The starting design is a 121-residue nanobody that sits across several strands and a neighbouring loop of its target, bacterial 6-carboxy-5,6,7,8-tetrahydropterin synthase. All structures and outcomes here come from computer modelling, not measurement, and real binding may differ.

Target sequence: MFEIKVTEQFCASHQLRGHDGRCENLHGHNWQVDVAAESRELDKIGVVVDFEEVKRTLHDILEEFDHRNLNDCPPFDNGKNPTAELLAEHIYASLEKAFGAGRFRFTSVTVWETKDACATYRP

Starting nanobody: QVQLVESGGGLVQAGGSLRLSCAASGFIDSILSTAWYRQAPGKEREWVAAIRTSDGKTRYADSVKGRFTISRDNAKNTVYLQMNSLKPEDTAVYYCNVFKQVDDWYLDVYWGQGTQVTVSA

Folding the sequences together gives this model.
């Protein structure tokens, strides 16, 4: 089994509604996104998938959020909290849609809000 | 603190052009990006365009691609939005904002007061 990981960054603000129904102040982050993919077999040139292809596709997905308020972007533009967990799930779904089924599989998306805190989505 | 002042709005006929300015002052070091938003009466605010400070990369909403150009004059700490081929649906209050880096992981967001653009048929 071979695994690869690629990393991209973007900047965006978000606002979360707390348990008491009060909104937190608008906060911005330099977000980091780690994507993992695996395959038992390598292709004819010996890779799981081209790093550049995954990074380019991930970059295109993240461009919809970059330099924006996540609360204004689908799927978060209807009151759904733009949490790291839900962002990770969304990015995973977008990657699966872009690449489809094949020899390799995406295994996780990890979203870091800070140096010390992240959320990971695994299907 | 960062202060942003938009200017250049006004009334123009369809097909015309305007150039908006967003002048930044105060503690303007560490601005990562500047963006333009717009809000028409009774509608939600929408993102229009952004420019990244580090390399000048620009991005545009589909509704304005090919018609609007965002640019930055570093010497004046001013970001411009050149709006060409204006349509009545471009009528809105235009706001700029900036993302300012606080530390490696956190940003502050600052908004201007807005400038009115009205495009007559």
């Amino acid at each position: 089994m071979f695994e690869i990981k690629v990393t991209e960054q973007f900047c965006a603000s978000h606002q979360l509604r707390g348990h008491d129904g009060r909104c937190e102040n608008l906060h911005g982050h330099n977000w980091q996104v780690d994507v993992a993919a695996e395959s038992r077999e390598l292709d004819k040139i010996g890779v799981v998938v081209d790093f550049e292809e995954v990074k380019r596709t991930l970059h295109d997905i993240l461009e919809e959020f970059d330099h924006r308020n996540l609360n204004d972007c689908p799927p978060f533009d209807n009151g759904k909290n733009p949490t790291a967990e839900l962002l990770a799930e969304h990015i995973y779904a977008s990657l699966e849609k872009a690449f489809g089924a094949g020899r390799f599989r995406f295994t996780s998306v990890t979203v870091w809000e800070t140096k010390d805190a992240c959320a990971t989505y695994r299907p | 603190q960062v202060q942003l002042v938009e200017s250049g709005g006004g009334l123009v006929q369809a097909g015309g052009s305007l150039r908006l300015s967003c002048a930044a002052s105060g503690f303007i070091d560490s601005i990562l990006s500047t963006a333009w938003y717009r809000q028409a009466p009774g509608k939600e605010r929408e993102w229009v365009a952004a420019i990244r400070t580090s390399d000048g990369k620009t991005r545009y909403a589909d509704s304005v691609k090919g018609r609007f150009t965002i640019s930055r004059d570093n010497a004046k700490n001013t970001v411009y939005l050149q709006m060409n081929s204006l349509k009545p649906e471009d009528t809105a209050v235009y706001y700029c904002n900036v993302f300012k880096q606080v530390d490696d992981w956190y940003l502050d967001v600052y908004w201007g007061q807005g400038t009115q653009v009205t495009v007559s048929a």

Residues are numbered sequentially along each chain, not by an antibody scheme. The binder's CDR3 follows a target strand, with Leu107 and Trp105 making backbone hydrogen bonds to target Gly28 and Asn30. Binder Phe99 covers target Cys11 to Ser13 and reaches His67 and Arg68 in the loop. Binder Ser33 and Arg52 also meet that histidine, while binder Lys57 forms a salt bridge with target Glu63. Each round makes replacements in the template, the best design so far.

## Round 1: Trp105

In the Trp105 to Asn variant, predicted binding is weaker than in the template. The large CDR3 tryptophan lies against target Gln32 and Trp112 through Lys115. Asparagine retains Thr114 and finds hydrogen bonds to target His29 and Lys115, but these apparently do not repay the lost surface.

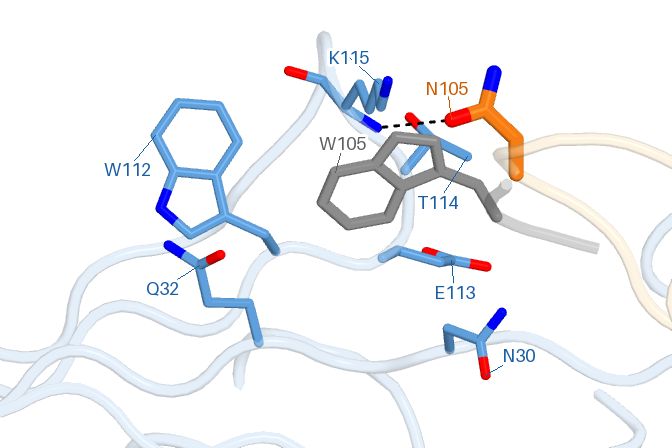
Trp105 to Asn near target Asn30, Trp112 and Thr114, with the old side chain gray, the new one orange and target residues blue. In every panel, a dashed line is a polar contact in that particular model; the text counts only contacts that most of the models share.

## Round 2: Arg59 and Val109

With Arg59 to Lys and Val109 to Arg, the binder is predicted to bind far less tightly. In the template, Arg59 of CDR2 hydrogen-bonds to the backbone of target Glu63 and Asp66, and Val109 of CDR3 rests against target Leu26. The variant cannot be placed reliably, so its contacts offer no explanation.

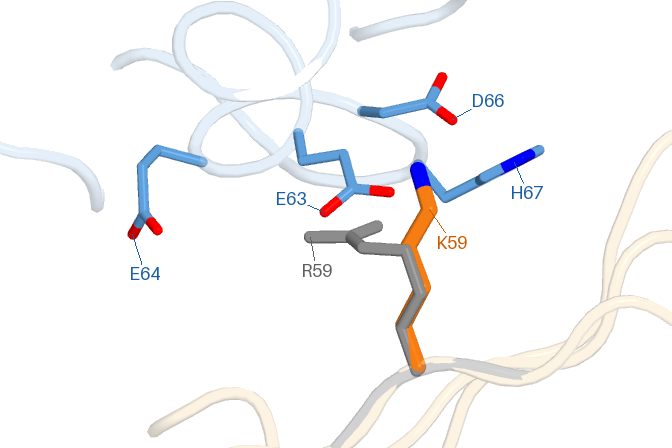
Arg59 to Lys near target Glu63 and Asp66, with the variant laid onto the earlier pose.

## Round 3: Gly56 and Val109

With Gly56 to Asp and Val109 to Arg, the computed affinity falls. Gly56 in CDR2 has no lasting target contact, while Val109 gives up a small hydrophobic side chain beside target Leu26 for a long, charged one. The pose is again uncertain, and neither replacement can be singled out.

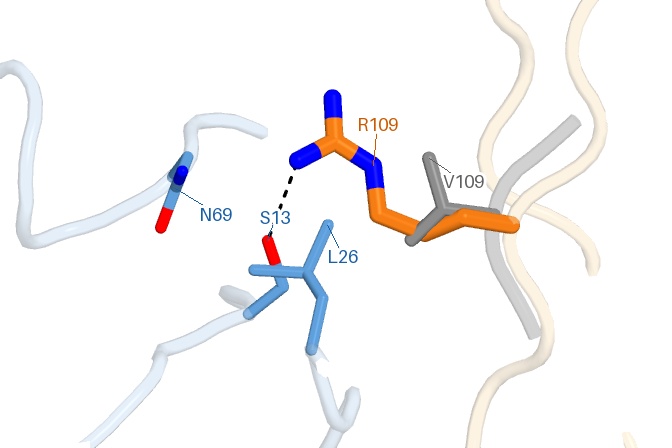
Val109 to Arg near target Ser13, Leu26 and Asn69.

## Round 4: Tyr106 and Leu107

For Tyr106 to Arg with Leu107 to His, expected binding is much lower. Both original CDR3 residues lie against target His29, and the leucine also meets Cys11 and Gly28. More polar side chains may suit this surface poorly, although no dependable pose emerges to show it.

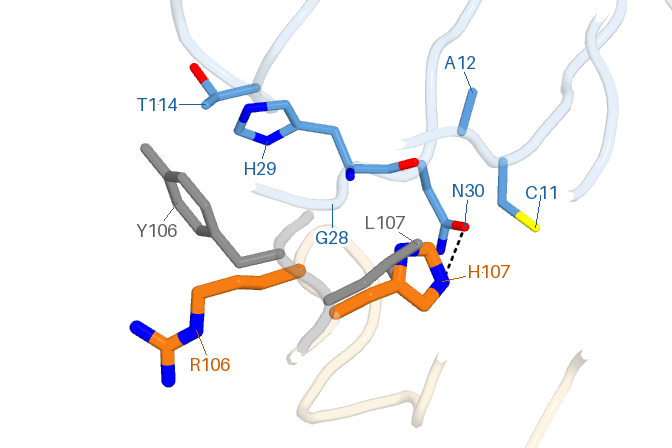
Tyr106 to Arg and Leu107 to His near target Cys11, Gly28 and His29.

## Round 5: Ser33 and Leu107

In the variant with Ser33 to His and Leu107 to Asn, modelled binding is weaker. The small CDR1 serine hydrogen-bonds to target His67, where a ring might not fit, and asparagine lacks leucine's hydrophobic surface. Either could matter, since the variant's placement is unresolved.

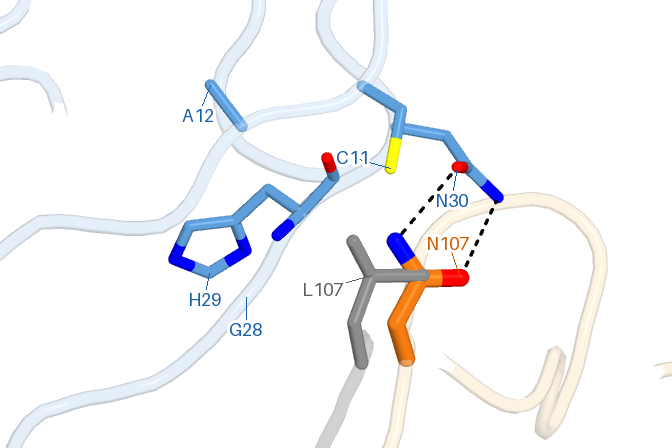
Leu107 to Asn near target Cys11, Gly28 and His29.

## Round 6: Trp105 and Val109

With Trp105 to Asn and Val109 to Arg, the binder appears in the model to bind more tightly. Arg109 hydrogen-bonds to the backbone of target His67 and Arg68, probably offering its guanidinium group to carbonyl oxygens that valine cannot engage. Asn105 touches target Thr114 and makes a backbone hydrogen bond with His29. The pose shifts, drawing CDR1 closer and breaking binder Lys57's salt bridge with target Glu63.

Asn105 alone was unfavorable, so Arg109 makes the difference in this background. Yet Arg109 fared poorly with other partners, suggesting that it needs the smaller residue at 105. Both replacements enter the template.

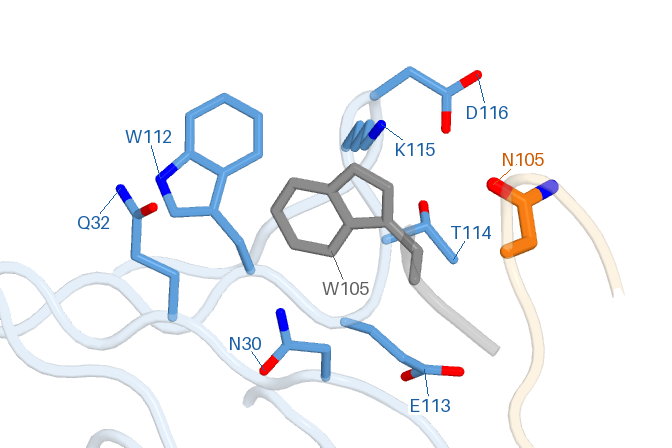
Trp105 to Asn near target Asn30, Trp112 and Thr114.

## Round 7: Phe99

With Phe99 to Ile, the predicted affinity falls sharply. The CDR3 ring spans target Cys11, Ala12, Ser13 and His67. Isoleucine is also hydrophobic, but branches next to the backbone, which may be awkward here. Without a trustworthy pose, that remains conjecture.

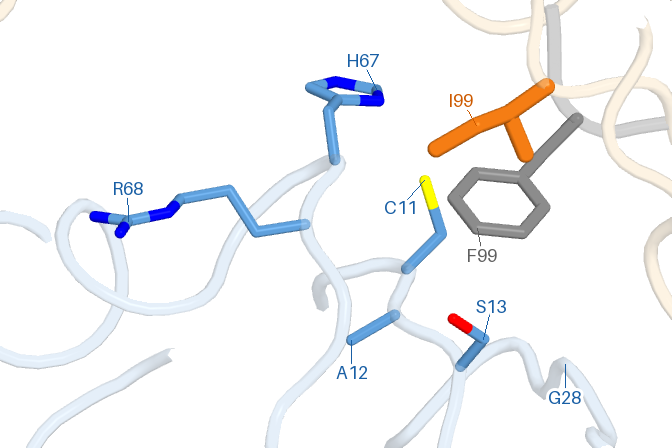
Phe99 to Ile near target Cys11, Ser13 and His67.

## Round 8: Thr34

For Thr34 to Leu, computed binding is lower. The CDR1 threonine only grazes target His67, and leucine makes no consistent contact. Binder Lys57 also leaves target His59, but these small differences do not clearly explain the result.

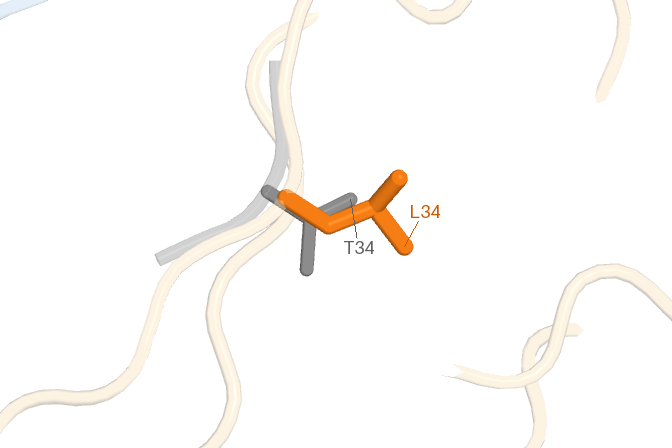
Thr34 to Leu, with the old binder laid onto the new pose and no target residue close enough to draw.

## Round 9: Phe99

In the Phe99 to Met variant, binding is predicted to be weaker. Methionine meets the same target residues as phenylalanine, but the pose moves. Binder Arg52 and Lys57 gain salt bridges while CDR1 loses contacts, so added charge pairs do not guarantee an improvement.

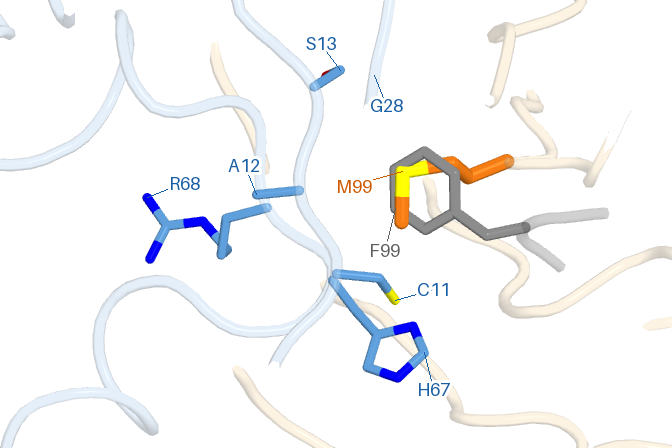
Phe99 to Met near target Cys11, Ser13 and His67.

## Round 10: Thr34 and Tyr106

With Thr34 to Asn and Tyr106 to Thr, the binder is expected to bind less tightly. Neither new residue keeps hold of the target. Removing the tyrosine ring from target His27 and His29 is a plausible cost, but the pose also shifts and binder Ser33 loses its hydrogen bond to target His67.

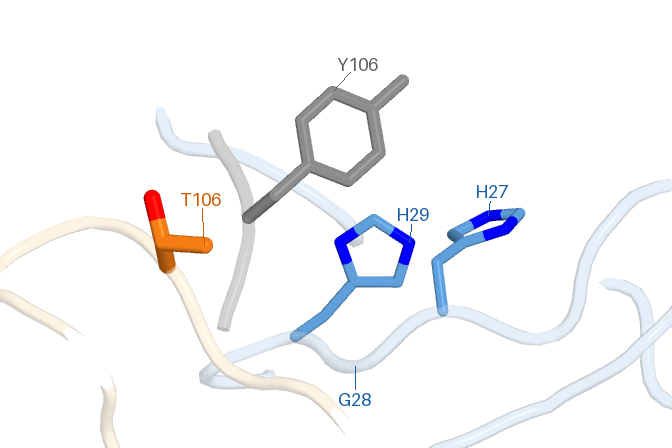
Tyr106 to Thr near target His27, Gly28 and His29.

## Round 11: Arg59 and Phe99

With Arg59 to Lys and Phe99 to Leu, the modelled affinity rises. Lys59 trades arginine's contacts, including a salt bridge to target Asp66, for hydrogen bonds to the backbone of Glu63 and Asp66. Leu99 only brushes the patch that phenylalanine covered. As the binder resettles, its Gln101 hydrogen-bonds to target Asn30 and its Arg52 engages target Asp66 and His67. Neither replacement is tested alone, so they share the credit, and both join the template.

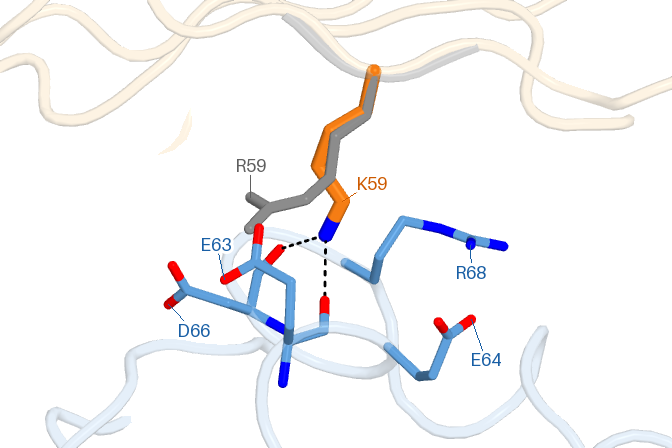
Arg59 to Lys near target Glu63 and Asp66, with the old binder laid onto the new pose.

## Round 12: Arg52

For Arg52 to Ile, predicted binding is higher. This CDR2 position loses its salt bridge to target Asp66 but stays against His67, while binder Leu107 slips away from target Cys11. No new contact explains the gain. Perhaps a compact hydrophobic side chain is less costly to hold against the histidine than a flexible, charged one. Ile52 is carried forward.

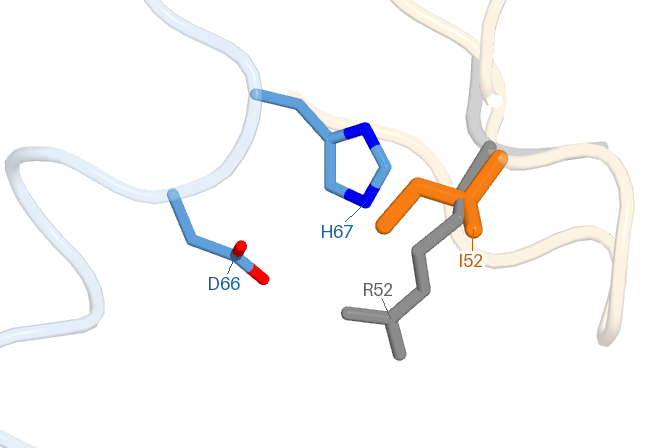
Arg52 to Ile beside target Asp66 and His67.

## Round 13: Leu99

In the Leu99 to Ile variant, expected binding is weaker. Isoleucine presses against target Cys11 but lacks leucine's light touches on Ser13 and His67. It has now lost to both phenylalanine and leucine, suggesting that shape matters here as well as hydrophobicity.

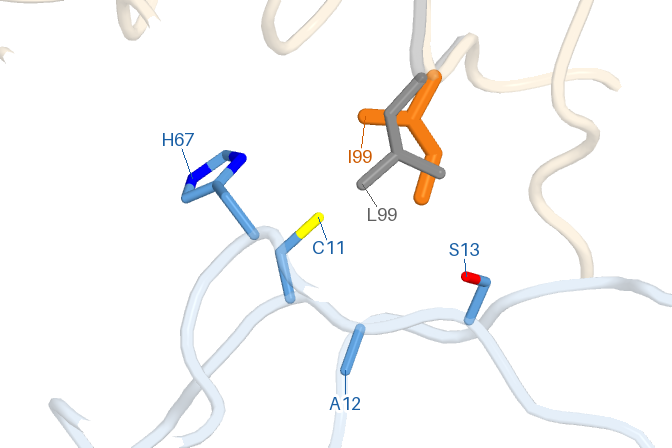
Leu99 to Ile near target Cys11, Ser13 and His67.

## Round 14: Tyr106 and Leu107

With Tyr106 to Arg and Leu107 to Pro, the binder is computed to bind less tightly. Pro107 keeps the backbone hydrogen bond to target Gly28, but Arg106 abandons the tyrosine's contacts with target Arg22, His27 and His29. Binder Asn105 also loses target His29 and Thr114. The missing ring may contribute, though the replacements cannot be separated.

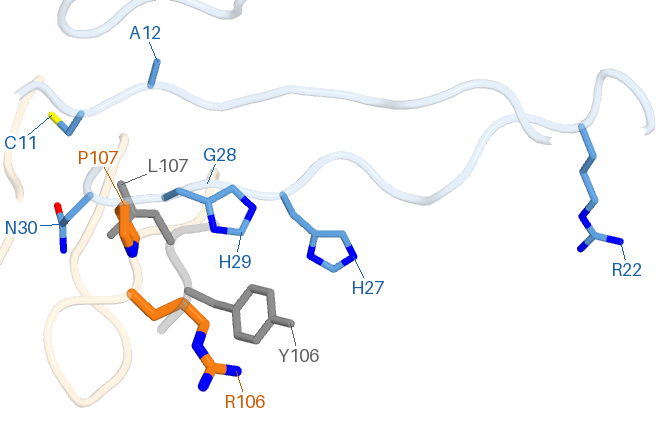
Tyr106 to Arg and Leu107 to Pro near target Arg22, His27, Gly28 and His29.

## Round 15: Tyr106 and Leu107

With Tyr106 to Phe and Leu107 to Phe, the predicted affinity falls steeply. Phe106 stays against target His27 and His29 but loses Arg22. The bulkier Phe107 reaches target Cys11 and Asn30, and binder Gln101 loses its hydrogen bond to that asparagine. Crowding is possible, but the contacts hardly account for so large a drop.

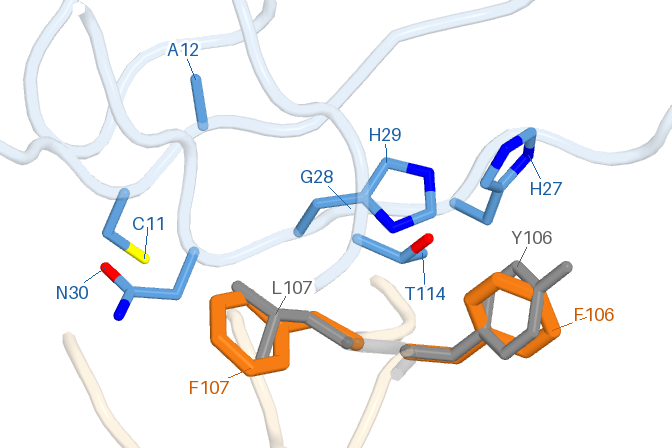
Tyr106 to Phe and Leu107 to Phe near target Cys11, His27, His29 and Asn30.

## Round 16: Leu107 and Arg109

For Leu107 to Phe with Arg109 to Tyr, modelled binding is far lower. The template's arginine hydrogen-bonds to target Ser13 and the backbone of His67 and Arg68, a network that tyrosine is unlikely to reproduce. The variant has no reliable placement, and Phe107 may share the responsibility.

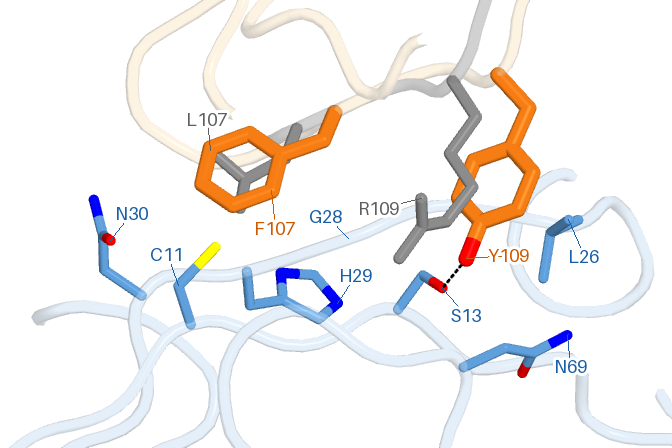
Leu107 to Phe and Arg109 to Tyr near target Ser13, Leu26, Gly28 and His29.

## Round 17: Leu32 and Tyr106

In the variant with Leu32 to Ile and Tyr106 to Trp, predicted binding is weaker. Ile32 in CDR1 keeps target Cys11 and adds His67, while Trp106 meets the same target residues as tyrosine. The contacts leave the decline unexplained.

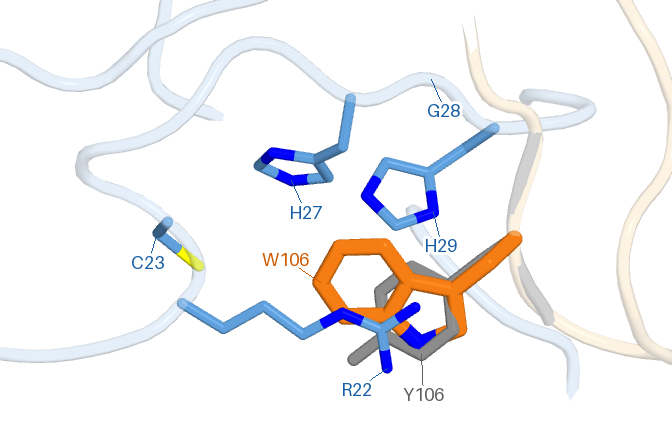
Tyr106 to Trp near target Arg22, His27 and His29.

## The final design

The best design is the template from round 12, carrying Arg52 to Ile, Arg59 to Lys, Phe99 to Leu, Trp105 to Asn and Val109 to Arg. Its interface is modelled with confidence, and it is predicted to bind far better than the starting design.

Final nanobody: QVQLVESGGGLVQAGGSLRLSCAASGFIDSILSTAWYRQAPGKEREWVAAIITSDGKTKYADSVKGRFTISRDNAKNTVYLQMNSLKPEDTAVYYCNVLKQVDDNYLDRYWGQGTQVTVSA

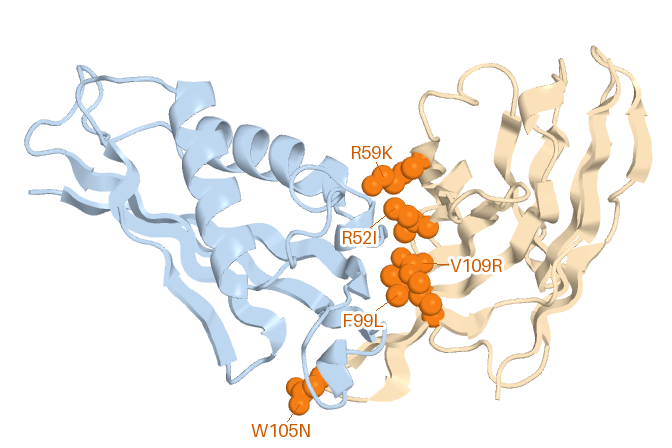
The final complex, with the target pale blue, the binder pale orange and side chains that differ from the start as orange spheres.

The predictions favor a CDR3 that follows target His27 to Asn30, with binder Tyr106 against the histidines, Leu107 paired with the Gly28 backbone and Gln101 hydrogen-bonded to Asn30. They also favor binder Arg109 linking target Ser13 to the His67 and Arg68 backbone, in combination with the small, polar Asn105. Around target His67, the preferred binder offers a small hydrogen-bonding Ser33 and a hydrophobic Ile52. Binder Lys57 and Lys59 supply positive charge at target Glu63, with Lys59 favored alongside Leu99.

On the binder, the predictions argue against isoleucine or methionine at 99 and against replacing Thr34. Every variant that alters Tyr106 or Leu107 also fares worse, though always with a second replacement present. Extra salt bridges or bulkier rings are no assurance of better predicted binding, and a replacement that loses in one background can succeed in another.